The target is the MEDS domain (MEthanogen/methylotroph, DcmR Sensory domain) from Sporosarcina.

Target sequence: MKISLEQLISEKRDLHILYLYMDDEEYKRQILTFIEEGIAAGEQVIVIENDKFTVELLKVLNSHLSSIELGAVHFVNSLYFYSSTGSYNPSAIFKYYQETIQPYVDKDILFRSWAHVEWPSANEPHHLVRDCEMAGDSLIKEHAFPQVCAYAKNRTPANLTKLLLETHSYILREDELSLCHRKSPM

Starting minibinder: HKMTSSEQERERKRRRRERLQKIYQQLLRALALAEMENEEGSTEELEQLIEMLEAMIEIVAKMIRRV

This is the structural model for those sequences.
């Protein structure tokens, strides 16, 4: 049985979604769809993204969205988000994330969030990434908002993938959602 | 009930962050437009404008983080 992301959001808002992308053009199509569907649903859209991709996304969005519609999209620089003090620090990331969503939570404004998860070092701090994702999951459950966490598949080794599948409830593959934790049919 | 001094400070920081986020977004939109223009016909002036916008974006991003 196939469930679209938009159908799932309409039924259940506390969604922590893993997206392992393989190619930048596919990535851009998926994030553009997420943004445009959020605007169409009357939601604010928070996008944690690098500046290069943000500019590329804005070139597309500027071509067919009004100023008012674009005003619903809020870009946050991913480099500063993930390495605010020069290193990957879960407590600092969590605080910044909490401060980023707080205006919408305080005003009871519907929003969705997309985070392109990137880190500056060659080493992958797997336990730190897991810690951040678990903390983010608690905010999602507390405030009931959709969150997509996007990772480049070619930078996400199998052991990190396993940890990510344990901290997310759904995985987005191209146009289709599936559960990360399958329930046994009874 | 009146806000405490601590609550007032948190609200001031939130409003400041919101205003800086709007500046950041406008600069990114301007950069996207400048790059689209440069793609149709590159000029030294457009390339300089792009570099300046990139520098301003970096500054504002740092300011947002420090709030």
């Amino acid at each position: 049985m196939k469930i679209s992301l938009e159908q799932l959001i309409s039924e259940k808002r506390d969604l922590h979604i893993l997206y392992l992308y393989m190619d930048d053009e596919e990535y851009k199509r998926q994030i553009l769809t997420f943004i445009e569907e959020g605007i169409a649903a009357g939601e604010q859209v928070i996008v944690i993204e690098n500046d290069k991709f943000t500019v590329e996304l804005l070139k597309v969005l500027n071509s067919h969205l009004s100023s008012i519609e674009l005003g619903a999209v809020h870009f946050v620089n991913s480099l500063y988000f993930y390495s605010s003090t020069g290193s990957y620090n879960p407590s600092a990331i969590f605080k910044y994330y909490q401060e980023t969503i707080q205006p919408y939570v305080d005003k009871d404004i519907l929003f969705r969030s997309w985070a392109h998860v990137e880190w500056p070092s060659a080493n992958e701090p797997h336990h730190l990434v897991r810690d951040c994702e678990m903390a983010g999951d608690s905010l999602i459950k507390e405030h009931a908002f959709p969150q997509v966490c996007a990772y480049a598949k070619n930078r996400t080794p199998a052991n990190l993938t396993k940890l990510l599948l344990e901290t997310h409830s759904y995985i987005l593959r191209e146009d289709e959602l599936s559960l990360c934790h399958r329930k046994s049919p009874m | 009930h009146k806000m405490t001094s601590s609550e007032q400070e948190r609200e001031r920081k939130r409003r400041r962050r919101e205003r800086l986020q709007k500046i950041y977004q406008q600069l990114l939109r301007a950069l996207a437009l400048a790059e689209m223009e440069n793609e149709e016909g590159s000029t030294e002036e457009l390339e300089q404008l792009i570099e300046m916008l990139e520098a301003m974006i970096e500054i504002v991003a740092k300011m947002i983080r420090r709030v």

All structures and outcomes here are computed predictions, not measurements.

## Variant 1: R29K, L33H, A61I

In the starting binder, R29 rests against target L58 and L70, L33 grazes target N62, and A61 sits on target N77 and Y80. With all three mutated, predicted affinity is maintained, and the starting design remains the incumbent.

H33 hydrogen-bonds to target N62, but K29 loses L70 and I61 loses Y80, so gains and losses may cancel.

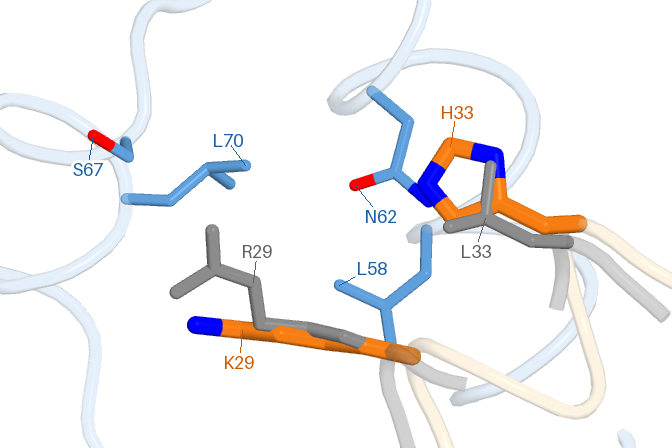
R29K and L33H near target L58, N62 and L70, with old side chains gray, new ones orange and target residues blue. Only one of the repeated predictions is pictured each time, with dashes for its possible hydrogen bonds; the text follows the consensus of the predictions, so the two can differ.

## Variant 2: R14Q, G41E

R14, on the binder's first helix, contacts target P103 and forms a salt bridge with D106, while loop residue G41 has no stable target contact. The computed verdict is beneficial, and both mutations carry forward.

Q14 keeps P103 but gives up the salt bridge, and E41 finds no lasting partner. The contacts don't explain the gain or show which mutation supplies it.

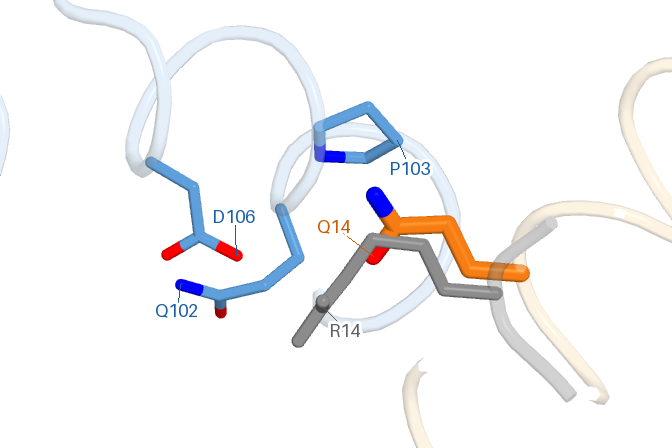
R14Q beside target Q102, P103 and D106.

## Variant 3: R17K, R29F

On the first helix, R17 pairs with target E99, and R29 lies across target L58 and L70. The expected consequence of replacing both is weakened binding, so the incumbent stays.

K17 keeps the salt bridge but loses the packing against E99. F29 still meets both leucines, while binder L28 slips off target T54. Lost packing may be the cost, though either mutation could be responsible.

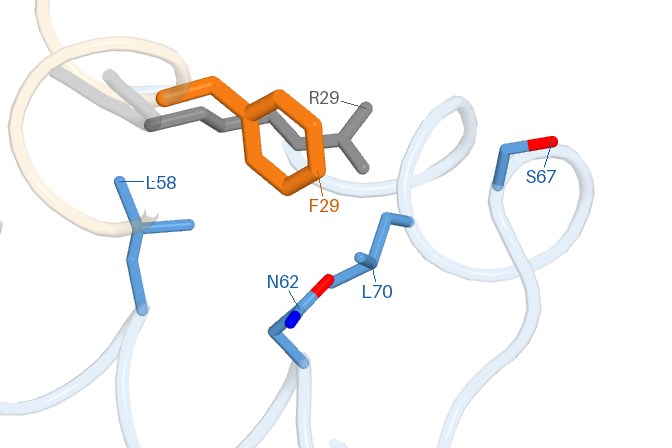
R29F beside target L58, N62 and L70.

## Variant 4: E58K

Binder E58, on the second helix, only brushes target Y80. Predicted affinity worsens sharply with the charge reversed, and the mutation is dropped.

The binder can no longer be placed reliably, leaving no new contacts to inspect. Repulsion from its own nearby K62 is conceivable, but the light Y80 contact hardly explains so large a loss.

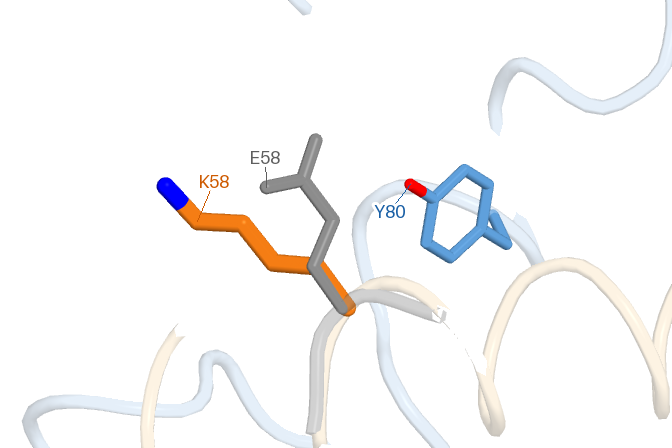
E58K next to target Y80.

## Variant 5: Y24K

Y24, on the first helix, hydrogen-bonds to target D51 and lies against F75 and N77. Lysine here is predicted to be detrimental, so the tyrosine stays.

K24 makes a salt bridge with D51 but loses the ring's packing. Other binder contacts with target T54, L58 and Y80 also go, although new ones form with F75 and N62. A flexible charge apparently cannot replace a ring that supplies both a broad surface and a hydrogen bond.

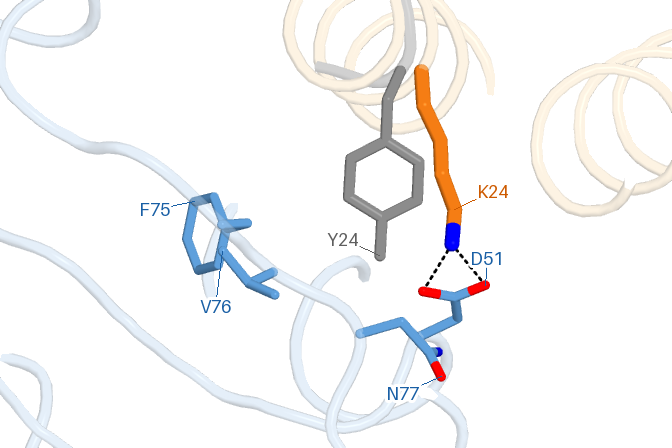
Y24K among target D51, F75, V76 and N77.

## Variant 6: I64L, R65F

Near the second helix's end, I64 skims target Y96, while R65 contacts target Y80, S84 and Y96 and hydrogen-bonds to S84. The modelled consequence is preserved binding, and the incumbent holds.

L64 has no consistent partner, and F65 keeps only the packing with Y80 and S84. This suggests that the S84 hydrogen bond is dispensable.

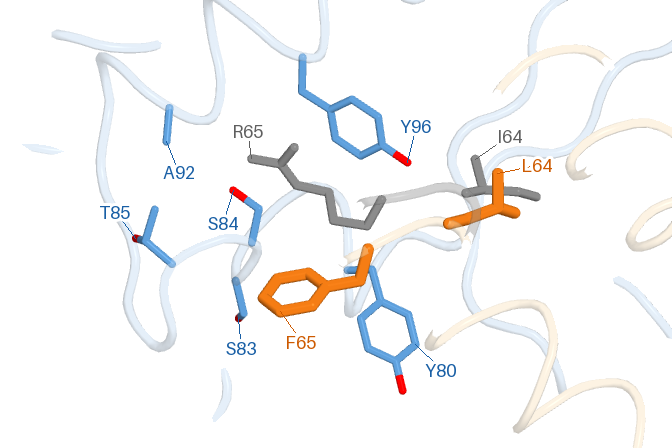
I64L and R65F near target Y80, S84 and Y96.

## Variant 7: R10Y, L28Y

On the first helix, R10 makes no persistent target contact, and L28 leans on target T54. With tyrosine at both, predicted affinity worsens, and neither is kept.

Y10 just reaches target Q102 and D106. Y28 spreads over target D51, T54, V55 and L58 and hydrogen-bonds to D51, while binder Y24 loses its own bond to that aspartate. Competition for D51 may outweigh the added contacts, though L28Y is not tested alone.

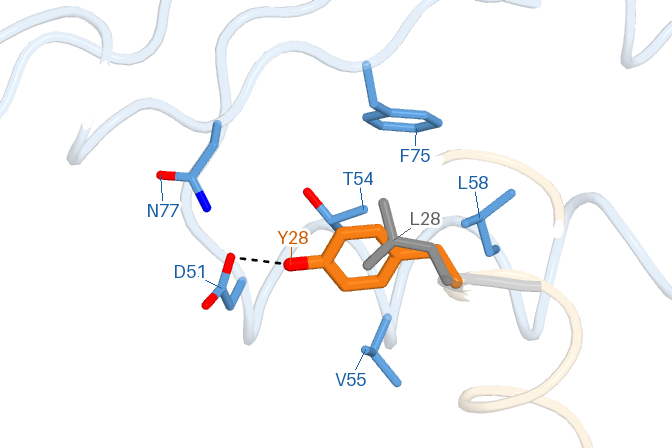
L28Y among target D51, T54, V55 and L58.

## Variant 8: L31A

L31, on the first helix, sits against target V55. The computed verdict on trimming it is beneficial, making this the new incumbent.

A31 hardly reaches V55, but binder E35 now contacts it, Q25 meets target F75, and I57 meets target D51. Removing bulk probably lets both helices settle more closely.

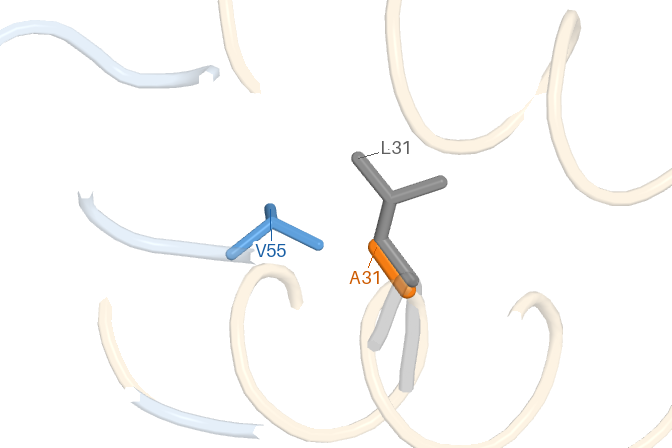
L31A opposite target V55.

## Variant 9: Q21M

Q21, on the first helix, hydrogen-bonds to the backbone of target F75. The expected consequence of methionine is strengthened binding, and it carries forward.

M21 loses that bond and only grazes target F75 and V76, but binder Y24 gains contact with V76, and E18 with target P103. The benefit seems indirect, perhaps because a flexible nonpolar side chain lets its neighbours fit better.

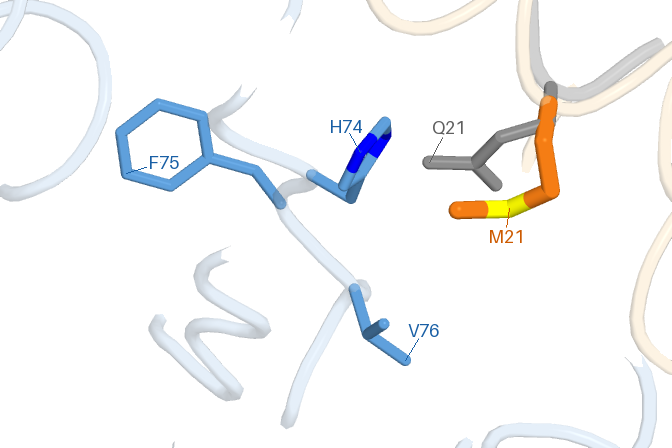
Q21M beside target H74, F75 and V76.

## Variant 10: Q25N

Binder Q25 lies along a target strand at H74 and F75, hydrogen-bonding to the F75 backbone. Predicted affinity is maintained with asparagine, and the incumbent keeps Q25.

N25 makes the same contacts, so either amide length appears to serve. Nearby, binder M21 settles onto target V76, while Y24 loses a hydrogen bond to the target N77 backbone.

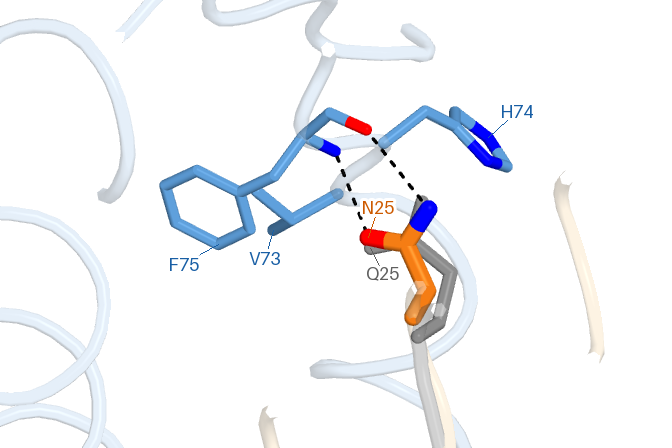
Q25N alongside target V73, H74 and F75.

## Variant 11: E18M, A31V, A61T

Binder E18 touches target P103, A31 brushes V55, and A61, on the second helix, meets N77 and Y80. The combination is predicted to be detrimental and is discarded.

All three keep their partners, with V31 engaging V55 more fully, but hydrogen bonds to the target backbone shift: binder Y24 and R29 lose theirs as Q25 gains others. Valine and threonine are bulkier than alanine and less suited to helices, which may disturb the fit.

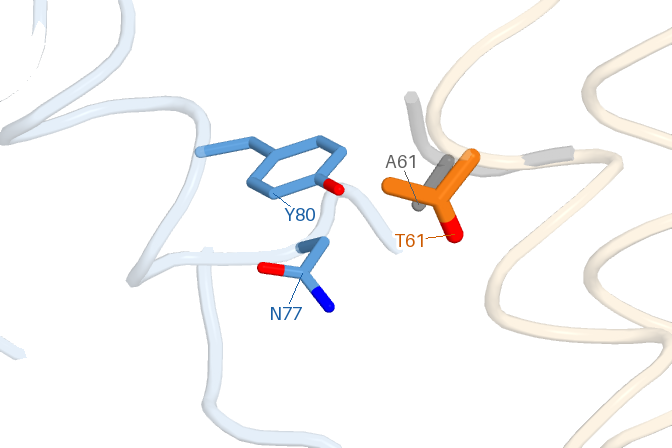
A61T against target N77 and Y80.

## Variant 12: M56A, V60A, R65K

On the second helix, M56 and V60 lack stable target contacts, while R65 rests on target Y80 and S84. The modelled consequence is strengthened binding, and all three mutations join the incumbent.

Neither alanine engages the target. K65 keeps both partners and adds target Y96, while binder Y24 gains packing with D51 and Q14 leaves P103. Either lysine's fit or a subtle helix adjustment around the alanines could explain the gain.

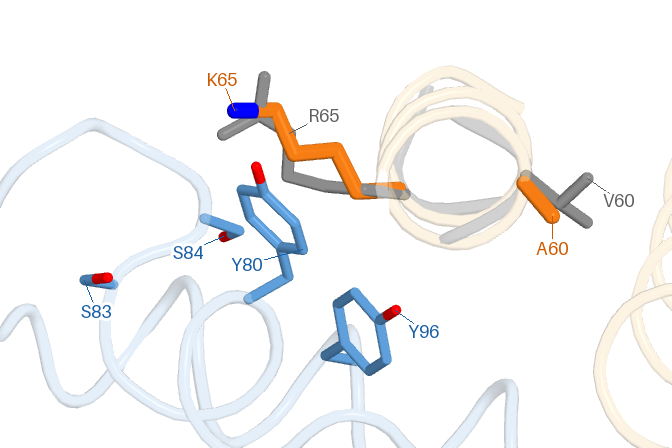
R65K and V60A with target Y80, S84 and Y96.

## Variant 13: A31L, E35K, E58D

Binder A31 skims target V55, and E35 contacts V55 and forms a salt bridge with K59. Binder E58 now hydrogen-bonds to target Y80. Predicted affinity worsens with these mutations, so the incumbent stands.

L31 regains V55 and D58 keeps Y80, but K35 loses the salt bridge, and binder Y24 and I57 lose packing with target D51. Likely causes are renewed bulk at 31 and a positive charge facing K59, even though the glutamates' like-charge encounters with target E56 and D51 disappear.

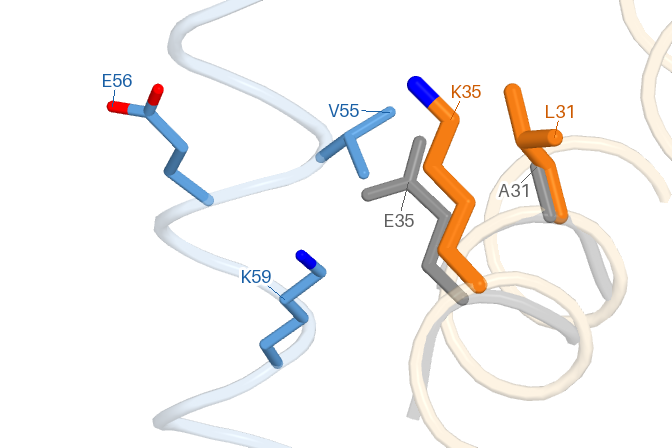
E35K and A31L near target V55, E56 and K59.

## Variant 14: M36W

M36, late in the first helix, lies against target K59. The computed verdict on tryptophan is severely detrimental, and methionine stays.

No dependable bound arrangement emerges. The rigid indole may be too large beside K59, which binder E35 and E39 also engage.

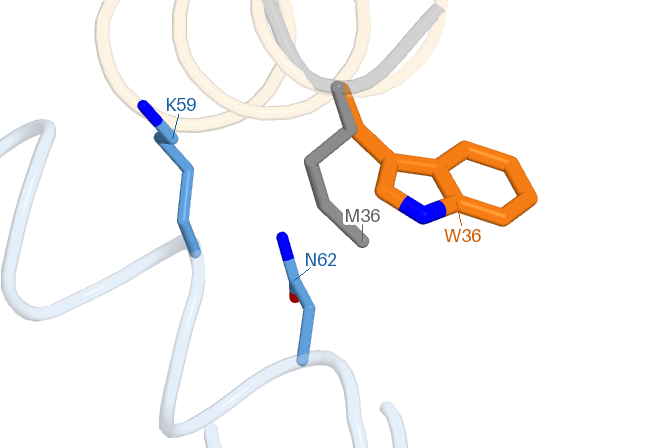
M36W laid onto the incumbent's pose, near target K59 and N62.

## Variant 15: R17K, A32D

Binder R17 pairs with target E99, and A32 nestles against target L58 and K59. The expected consequence is greatly weakened binding, so neither mutation is retained.

The complex is too uncertain to assign contacts. R17K also appears in the milder loss of variant 3, which casts suspicion on A32D without isolating it. Burying a carboxylate against leucine would plausibly be costly.

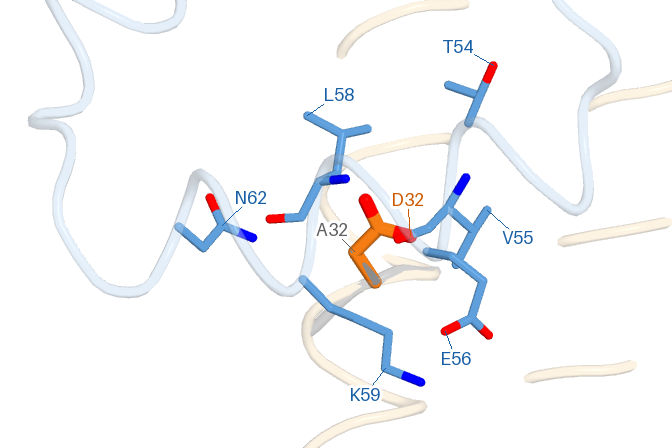
A32D laid onto the incumbent's pose, near target V55, L58 and K59.

## What the target wants

The best design is variant 12, predicted to bind far better than the start, with a confidently modelled interface. It carries R14Q, Q21M, L31A, G41E, M56A, V60A and R65K.

Final sequence: HKMTSSEQERERKQRRRERLMKIYQQLLRAAALAEMENEEESTEELEQLIEMLEAAIEIAAKMIKRV

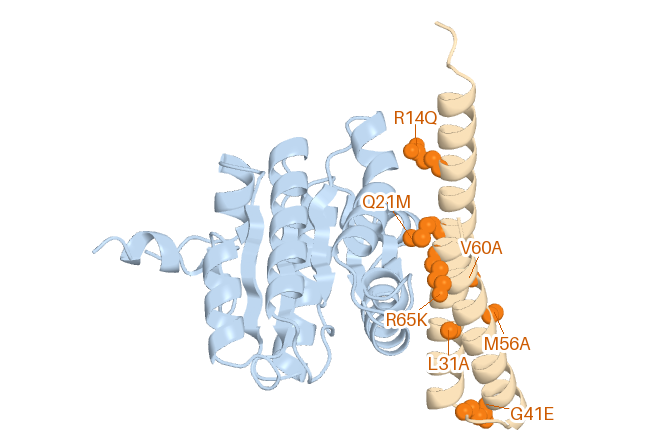
The final complex, with the target pale blue, the binder pale orange and side chains changed from the start as orange spheres.

The predictions favor a first helix with tyrosine at 24, hydrogen-bonding to target D51 and covering F75 to N77, and an amide at 25 for the F75 backbone. They prefer methionine to glutamine at 21 and alanine to leucine at 31. Binder L28, R29 and a small A32 cover target T54, L58 and L70. Acidic E35 and E39 and flexible M36 surround target K59, while R17 pairs with target E99.

On the second helix, the favored design gathers E58, a small A61, K62 and the long K65 around target Y80.

The predictions disfavor lysine at binder positions 24 and 58 and tryptophan at 36. Less certainly, since these come with other mutations, they also disfavor tyrosine at 28, aspartate at 32 and lysine at 35.